The binder covered a mostly helical surface of the target, a DUF4168 domain-containing protein from Cyanobacteriota. Aliphatic and aromatic side chains lined much of this surface, with charged and polar residues around them. Nothing was measured in an assay: the structures and all effects on binding were a model's predictions.

Target sequence: MTYAGNQTAPVQASEIETQADSEPPASVPRQADASDIPTETVSQFVQAYLKVVDLVEKREIDLQRAETEAVSLQIQREIQAEAFDLIEAAGLTQQQYWQLLSLANIDPNFRERVLAQVEEAGL

Starting design, an 89-residue minibinder: SELIRAIRRLIEFYEGQIRYLEERLREADDERDRRRLESARENLERLRMFRSEWERTGDERAVRRVMKTARKSNPQAKMLYGEILLMQQ

Co-folded model of the target and the binder:
């Protein structure tokens, strides 16, 4: 009984967008990957992000008022469905939005690009 | 609850990211990777704080209050809240 093991499979299962790119990384770590994202894509993400944040903040009151778990769950499903509609209207898939959000949350350089546009949109 | 399930999945995600970044830094010292590692550790610490509130109270509202307080003062915590929302599937 000789299993090759699962040394590579768990990494790929946790990183959805990197699965699509299957190219190995360069011989040295690269910090430039976040800067490869086109300005148009950052703009789409910021547009969706601001609307989703606004949606969530407005519905938080409803979650606090929910008297049963069933009502709370229904509100959560509504929020997710509305968030997905907002993401799609901005021109992104749910998967793209999640990956950009995760990148913004891990990579301070990309996060600063996002926040600069968020501040600009506040005009 | 879907909220605590999402928090637990994100803990696992950030634990994996930290392990990956630590491995890269052992291979090559890189300031940008160090900053990424610090960000991932901050996010993991926040997620563990949310999980700890659930373990103390068993009350989803209490967890949401801690999450709301965290995101009031920190854009990174606000983005983390967005990840929790999406992970609730």
């Amino acid at each position: 009984m000789t299993y090759a093991g699962n040394q590579t499979a768990p990494v790929q299962a946790s990183e959805i967008e990197t699965q699509a790119d299957s190219e190995p990384p360069a011989s040295v770590p690269r910090q430039a990957d976040a800067s490869d994202i086109p300005t148009e894509t950052v703009s789409q993400f910021v547009q969706a992000y601001l609307k989703v944040v606004d949606l969530v903040e407005k519905r938080e009151i409803d979650l606090q008022r929910a008297e049963t778990e069933a009502v709370s769950l229904q509100i959560q499903r509504e929020i997710q469905a509305e968030a997905f509609d907002l993401i799609e209207a901005a021109g992104l898939t749910q998967q793209q939005y999640w990956q950009l959000l995760s990148l913004a949350n891990i990579d301070p350089n990309f996060r600063e690009r996002v926040l600069a546009q968020v501040e600009e949109a506040g005009l | 609850s879907e909220l605590i399930r999402a928090i637990r999945r994100l803990i696992e995600f950030y634990e994996g990211q930290i392990r990956y970044l630590e491995e890269r830094l052992r291979e090559a010292d890189d300031e940008r990777d160090r900053r990424r590692l610090e960000s991932a550790r901050e996010n993991l610490e926040r997620l563990r704080m949310f999980r700890s509130e659930w373990e103390r109270t068993g009350d989803e509202r209490a967890v949401r209050r801690v999450m709301k307080t965290a995101r009031k003062s920190n854009p990174q915590a606000k983005m983390l809240y967005g990840e929790i929302l999406l992970m609730q599937q």

At the start, the binder's fourth helix lay against target Y49, V56, Y97, W98 and L101. Its first two helices met the target's stretch from N105 to E112, and its third helix made mainly polar contacts.

The replacement Q17I, in the binder's first helix, was predicted to stabilize the complex and was carried forward. Glutamine had rested against target I106; isoleucine kept that contact and also reached target V28. A branched hydrocarbon probably suited these nonpolar neighbours better than an amide did. Elsewhere, binder E2 gained a salt bridge to target R77 and binder F13 left target I106, among other changes, so the benefit may not have been purely local.

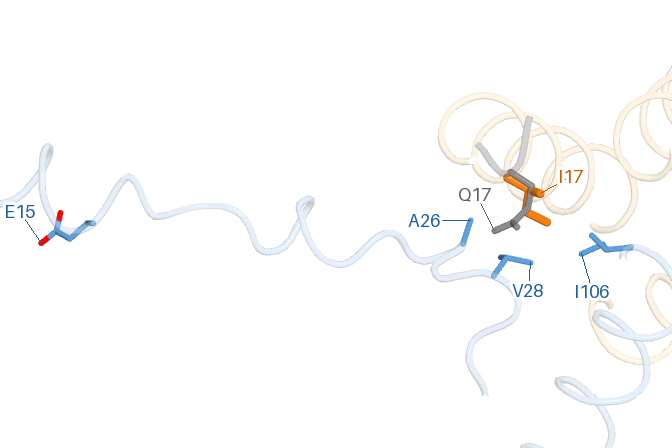
Q17I near target V28 and I106, with the old side chain in gray, the new one in orange and target residues in blue. Each close-up shows one of several predicted models, with close polar atoms joined by dashes; some don't hold up in repeat predictions, and the text doesn't count them.

F13I, a turn earlier in that helix, was predicted to destabilize the complex relative to the best design so far and was dropped. Phenylalanine had lain against target W98, whereas isoleucine only grazed target S27. The smaller side chain apparently could not replace the contact between the two aromatic residues. Binder R35 also lost its salt bridge to target E112.

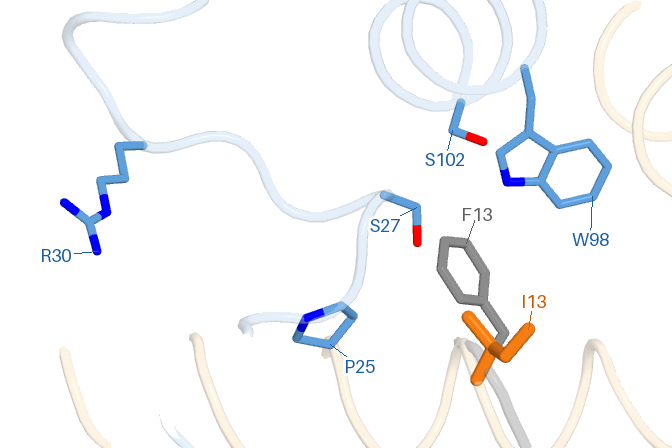
F13I with target S27, W98 and S102.

With M79R, in the fourth helix, the prediction was a strongly destabilized complex, and methionine was retained. It had been nestled among target Y49, L101, A104, N105, R111 and L115. The arginine variant could not be placed reliably, so its contacts were unknown. A plausible cause was the cost of burying a positive charge in a largely nonpolar pocket beside target R111.

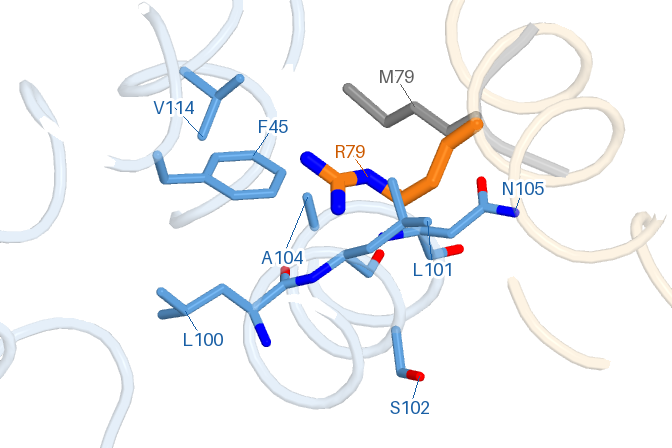
M79R laid onto the earlier design's pose, near target L101, A104 and N105.

G82Q, a turn further along the fourth helix, was predicted to stabilize the complex, and it joined Q17I in the best design so far. Glycine, having no side chain, had scarcely reached target L101. Glutamine pressed against target Y49, V52 and L101 and formed hydrogen bonds to target Y97 and the backbone of Y49. It seemed to fill vacant space while finding partners for its amide, outweighing a lost contact between binder R64 and target L63.

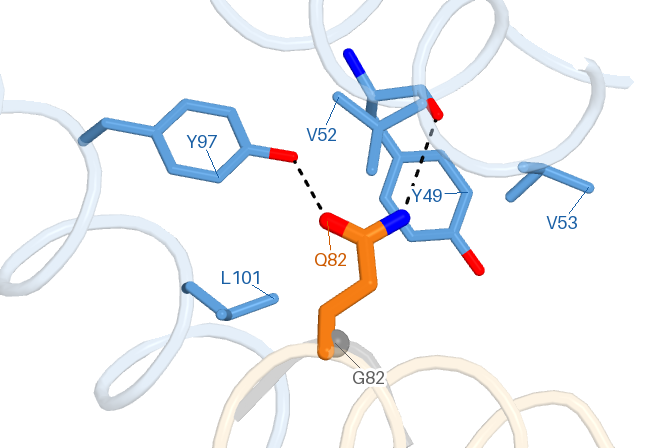
G82Q among target Y49, V52, Y97 and L101.

In the second helix, R35M left predicted stability about the same and was not adopted. Arginine had touched target P108, with a hydrogen bond to N109 and a salt bridge to E112; methionine kept only the proline contact. Those polar bonds may have contributed little overall, as often happens where water competes for them.

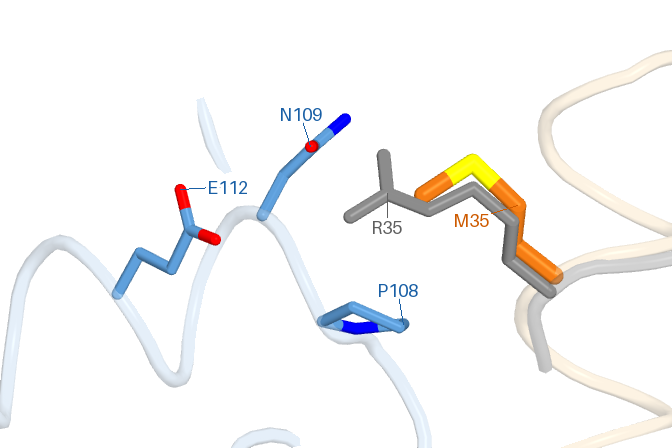
R35M beside target P108, N109 and E112.

The variant L85F, late in the fourth helix, was predicted to destabilize the complex and was set aside. Leucine had fitted against target I79 and Q80. Phenylalanine kept I79 and the backbone hydrogen bond to Q80, but leaned onto target L63 and Q76, while binder M79 lost touch with target N105. The rigid ring perhaps fitted less comfortably, despite reaching new neighbours.

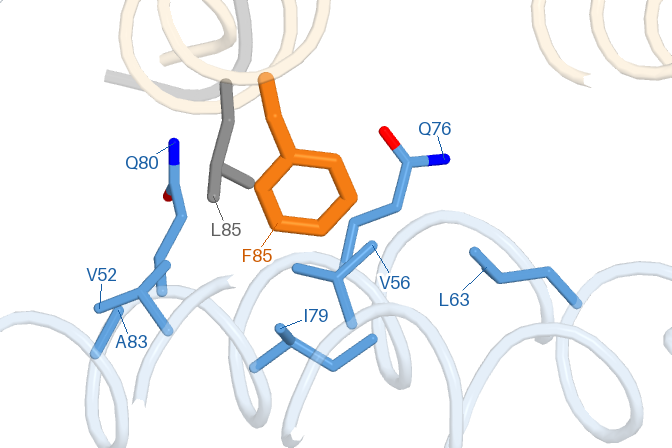
L85F with target L63, Q76, I79 and Q80.

K68R, in the third helix, made no appreciable difference to the modelled stability of the complex, so lysine stayed. Lysine had rested on target E60; arginine added a salt bridge to it and a contact with target Q64. Binder R71 already paired with that glutamate, which may have left little to gain.

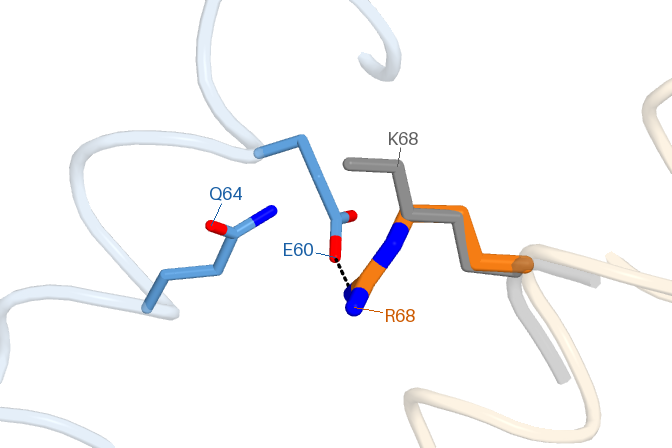
K68R next to target E60 and Q64.

Q88H, in the binder's tail, was predicted to be neutral and was not kept. Glutamine had used its backbone to hydrogen-bond with target Q80, and histidine made no lasting contact with the target. That bond appeared dispensable, although shifts elsewhere, including binder F13 meeting target I106, could have offset its loss.

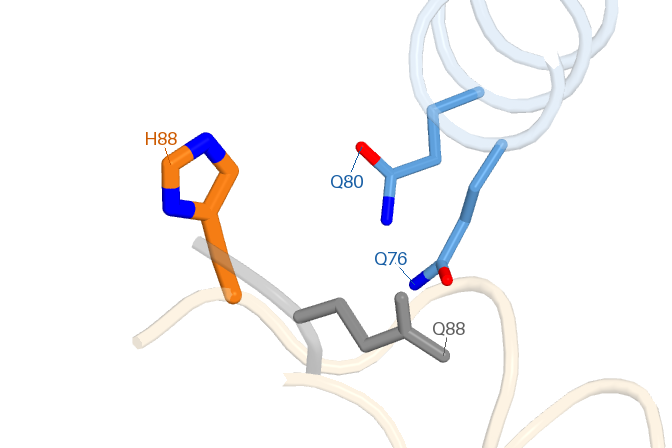
Q88H near target Q76 and Q80.

R36F, in the second helix, was predicted neither to stabilize nor to destabilize the complex, and the best design so far stood. Arginine had lain along target I106 and D107, forming a salt bridge with the latter. Phenylalanine gave up the charge pair but touched both residues, as well as target P29 and P108. Added nonpolar contact may have balanced the loss.

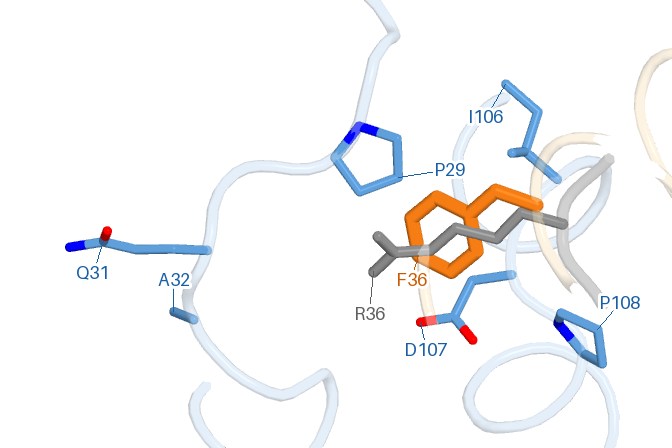
R36F with target P29, I106, D107 and P108.

R36Q, at the same position, also left the computed stability essentially unchanged and was not adopted. Glutamine stayed against target I106 and D107 with neither the salt bridge nor the proline contacts. The simpler reading of both variants was therefore that this salt bridge mattered little, and that quite different side chains could cover the patch.

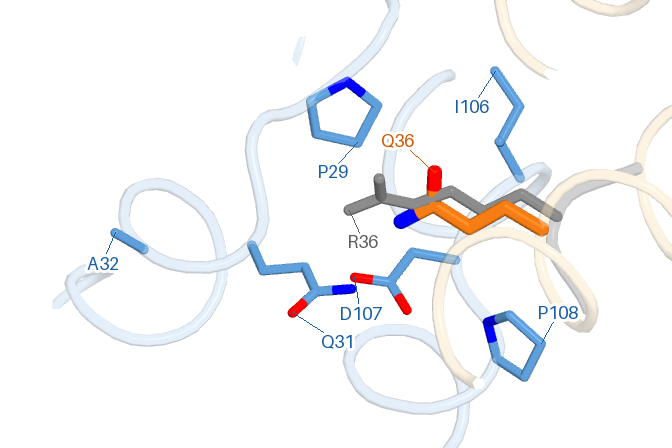
R36Q beside target I106 and D107.

Back in the fourth helix, Q82L was predicted to destabilize the complex, so glutamine remained. Leucine still touched target Y49, V52 and L101, but it could not form the hydrogen bonds to Y97 and the Y49 backbone, and the binder shifted on the target. This suggested that glutamine's value lay partly in its polar tip, even among such nonpolar neighbours.

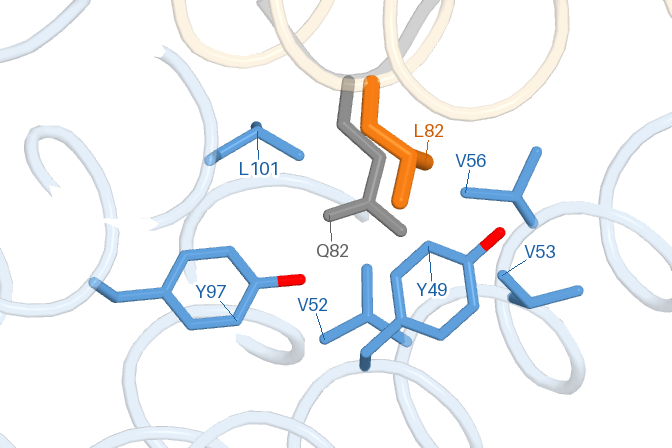
Q82L among target Y49, V52, Y97 and L101.

The first-helix replacement Y20E had no clear effect on predicted stability and was not carried forward. Tyrosine had only brushed the target loop at E23, P24 and P25. Glutamate made a hydrogen bond to the backbone of target V28, while binder R24 came close to the like-charged target R30. These changes may have cancelled, or the loop may have offered little grip.

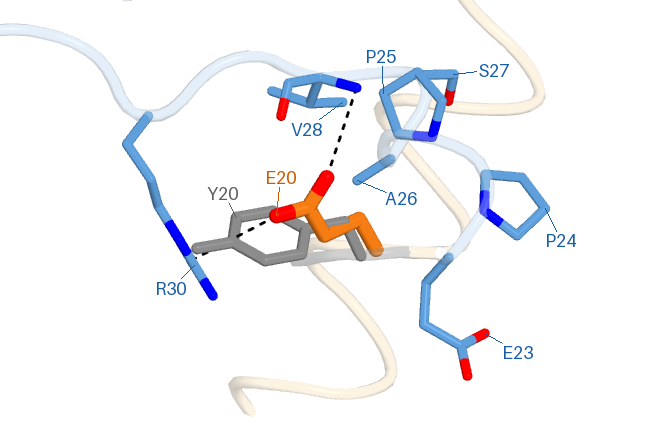
Y20E along target E23, P24, P25, V28 and R30.

For Y81F, in the fourth helix, the complex was predicted to be about as stable as before, and tyrosine was kept. Both rings sat against target V56. The hydroxyl had bonded to target E60 in the starting design but no longer did in the best design so far, which probably explained why it could be spared.

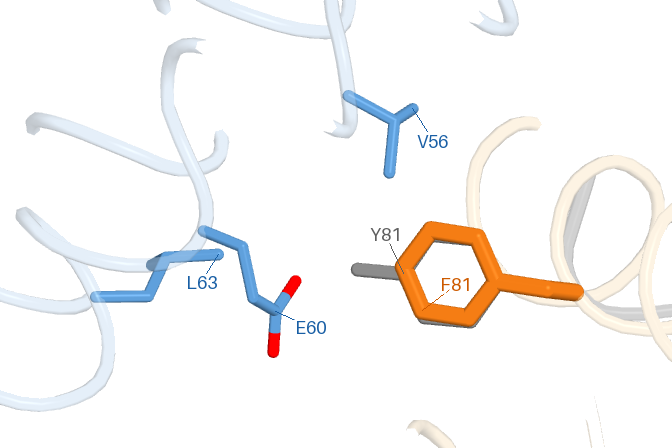
Y81F with target V56, E60 and L63.

R35E reversed a charge in the second helix, with little predicted change in stability, and was not adopted. Like methionine, glutamate held on to target P108 and lost the bonds to target N109 and E112. Tolerance of positive, neutral and negative side chains argued that charge was unimportant here.

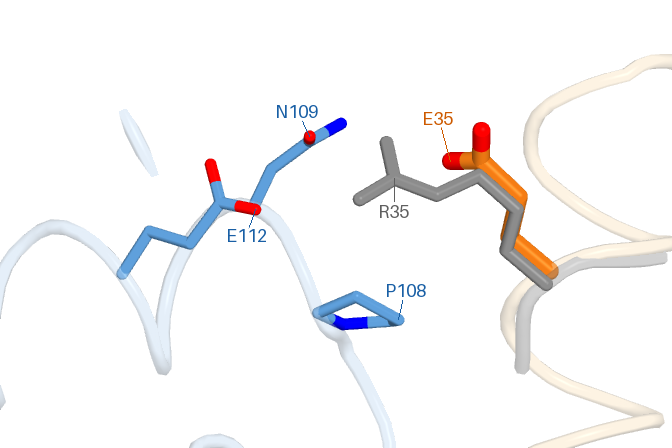
R35E near target P108, N109 and E112.

M79Y, in the fourth helix, was predicted to destabilize the complex and was discarded. Tyrosine kept most of methionine's neighbours but lost target L115, as did binder P75, and binder Q82 lost its hydrogen bond to the backbone of target Y49. New hydrogen bonds from binder Y14 and N43 to target N105 did not make up the difference. Together with M79R, this pointed to a pocket suited to a flexible, nonpolar side chain of moderate size.

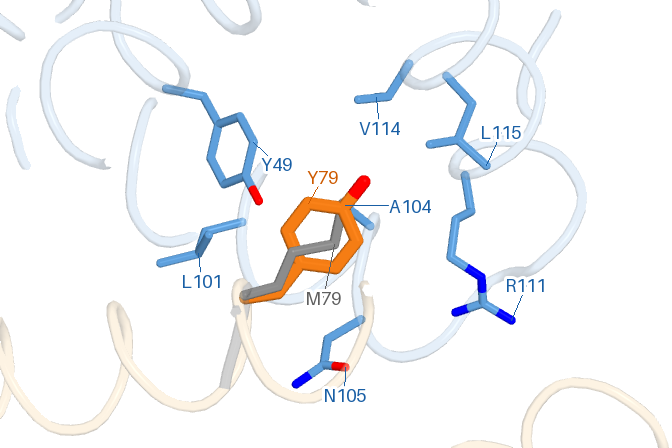
M79Y among target Y49, L101, A104, R111 and L115.

F13I was tried again, now with G82Q present; this time predicted stability was about unchanged, and phenylalanine stayed. In this design the ring only skimmed target S27, S102 and I106, and isoleucine had no persistent contact. The earlier penalty probably reflected a contact with target W98 that was no longer there to lose.

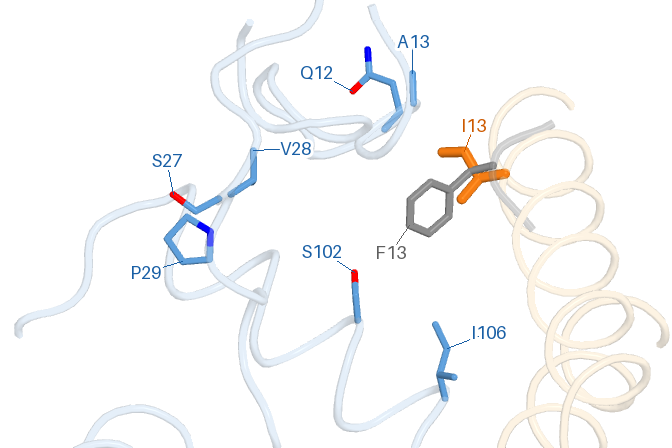
F13I with target S27, S102 and I106.

Q89N, at the binder's C-terminus, was neutral for the predicted complex and was not kept. Glutamine had made only glancing contact with target Q80, and the shorter asparagine was similarly loose near target R77 and Q80. Neither amide seemed to contribute much.

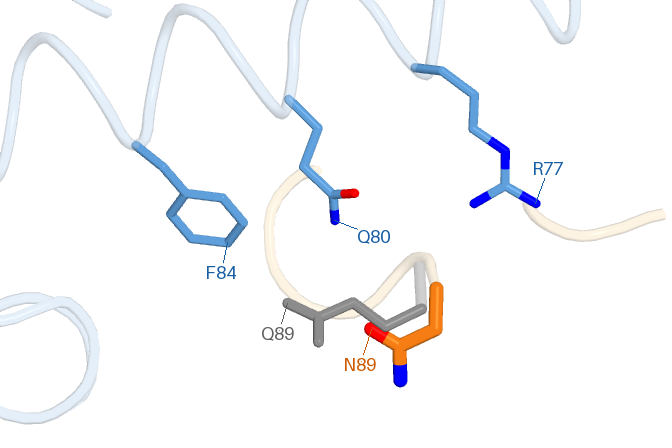
Q89N near target R77, Q80 and F84.

The best design overall carried Q17I and G82Q, and its complex was predicted to be far more stable than that of the starting design, with a confidently modelled interface.

Final sequence: SELIRAIRRLIEFYEGIIRYLEERLREADDERDRRRLESARENLERLRMFRSEWERTGDERAVRRVMKTARKSNPQAKMLYQEILLMQQ

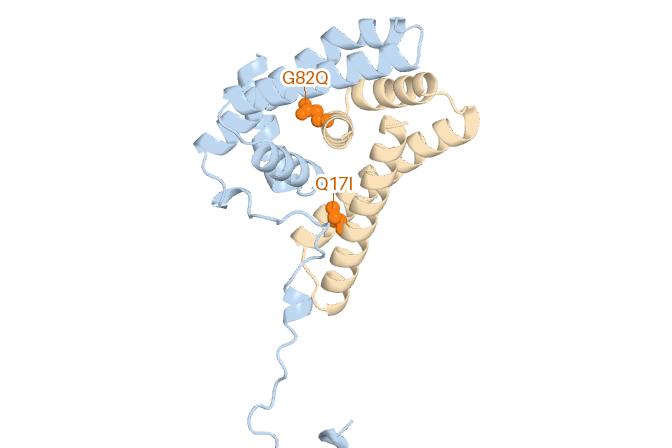
The whole final complex, with the target in pale blue, the binder in pale orange and the side chains from Q17I and G82Q as orange spheres.

The predictions favored a binder anchored by its fourth helix. There they preferred methionine at 79, in the pocket by target Y49, L101 and L115; glutamine at 82, able both to fill space and to bond with target Y97 and the Y49 backbone; and leucine over phenylalanine at 85, against target I79. In the first helix they favored nonpolar isoleucine at 17, against target I106, while phenylalanine at 13 seemed to matter only when it reached target W98. Binder E83, L86 and M87 also covered W98 but were never varied.

Binder positions 20, 35, 36, 68, 81, 88 and 89 tolerated the replacements tried, and adding or removing individual salt bridges there made little predicted difference. The choices to avoid, by these predictions, lay in the closely fitted core: arginine above all, and also tyrosine, at 79, an aromatic ring at 85, and glycine or leucine in place of the hydrogen-bonding amide at 82.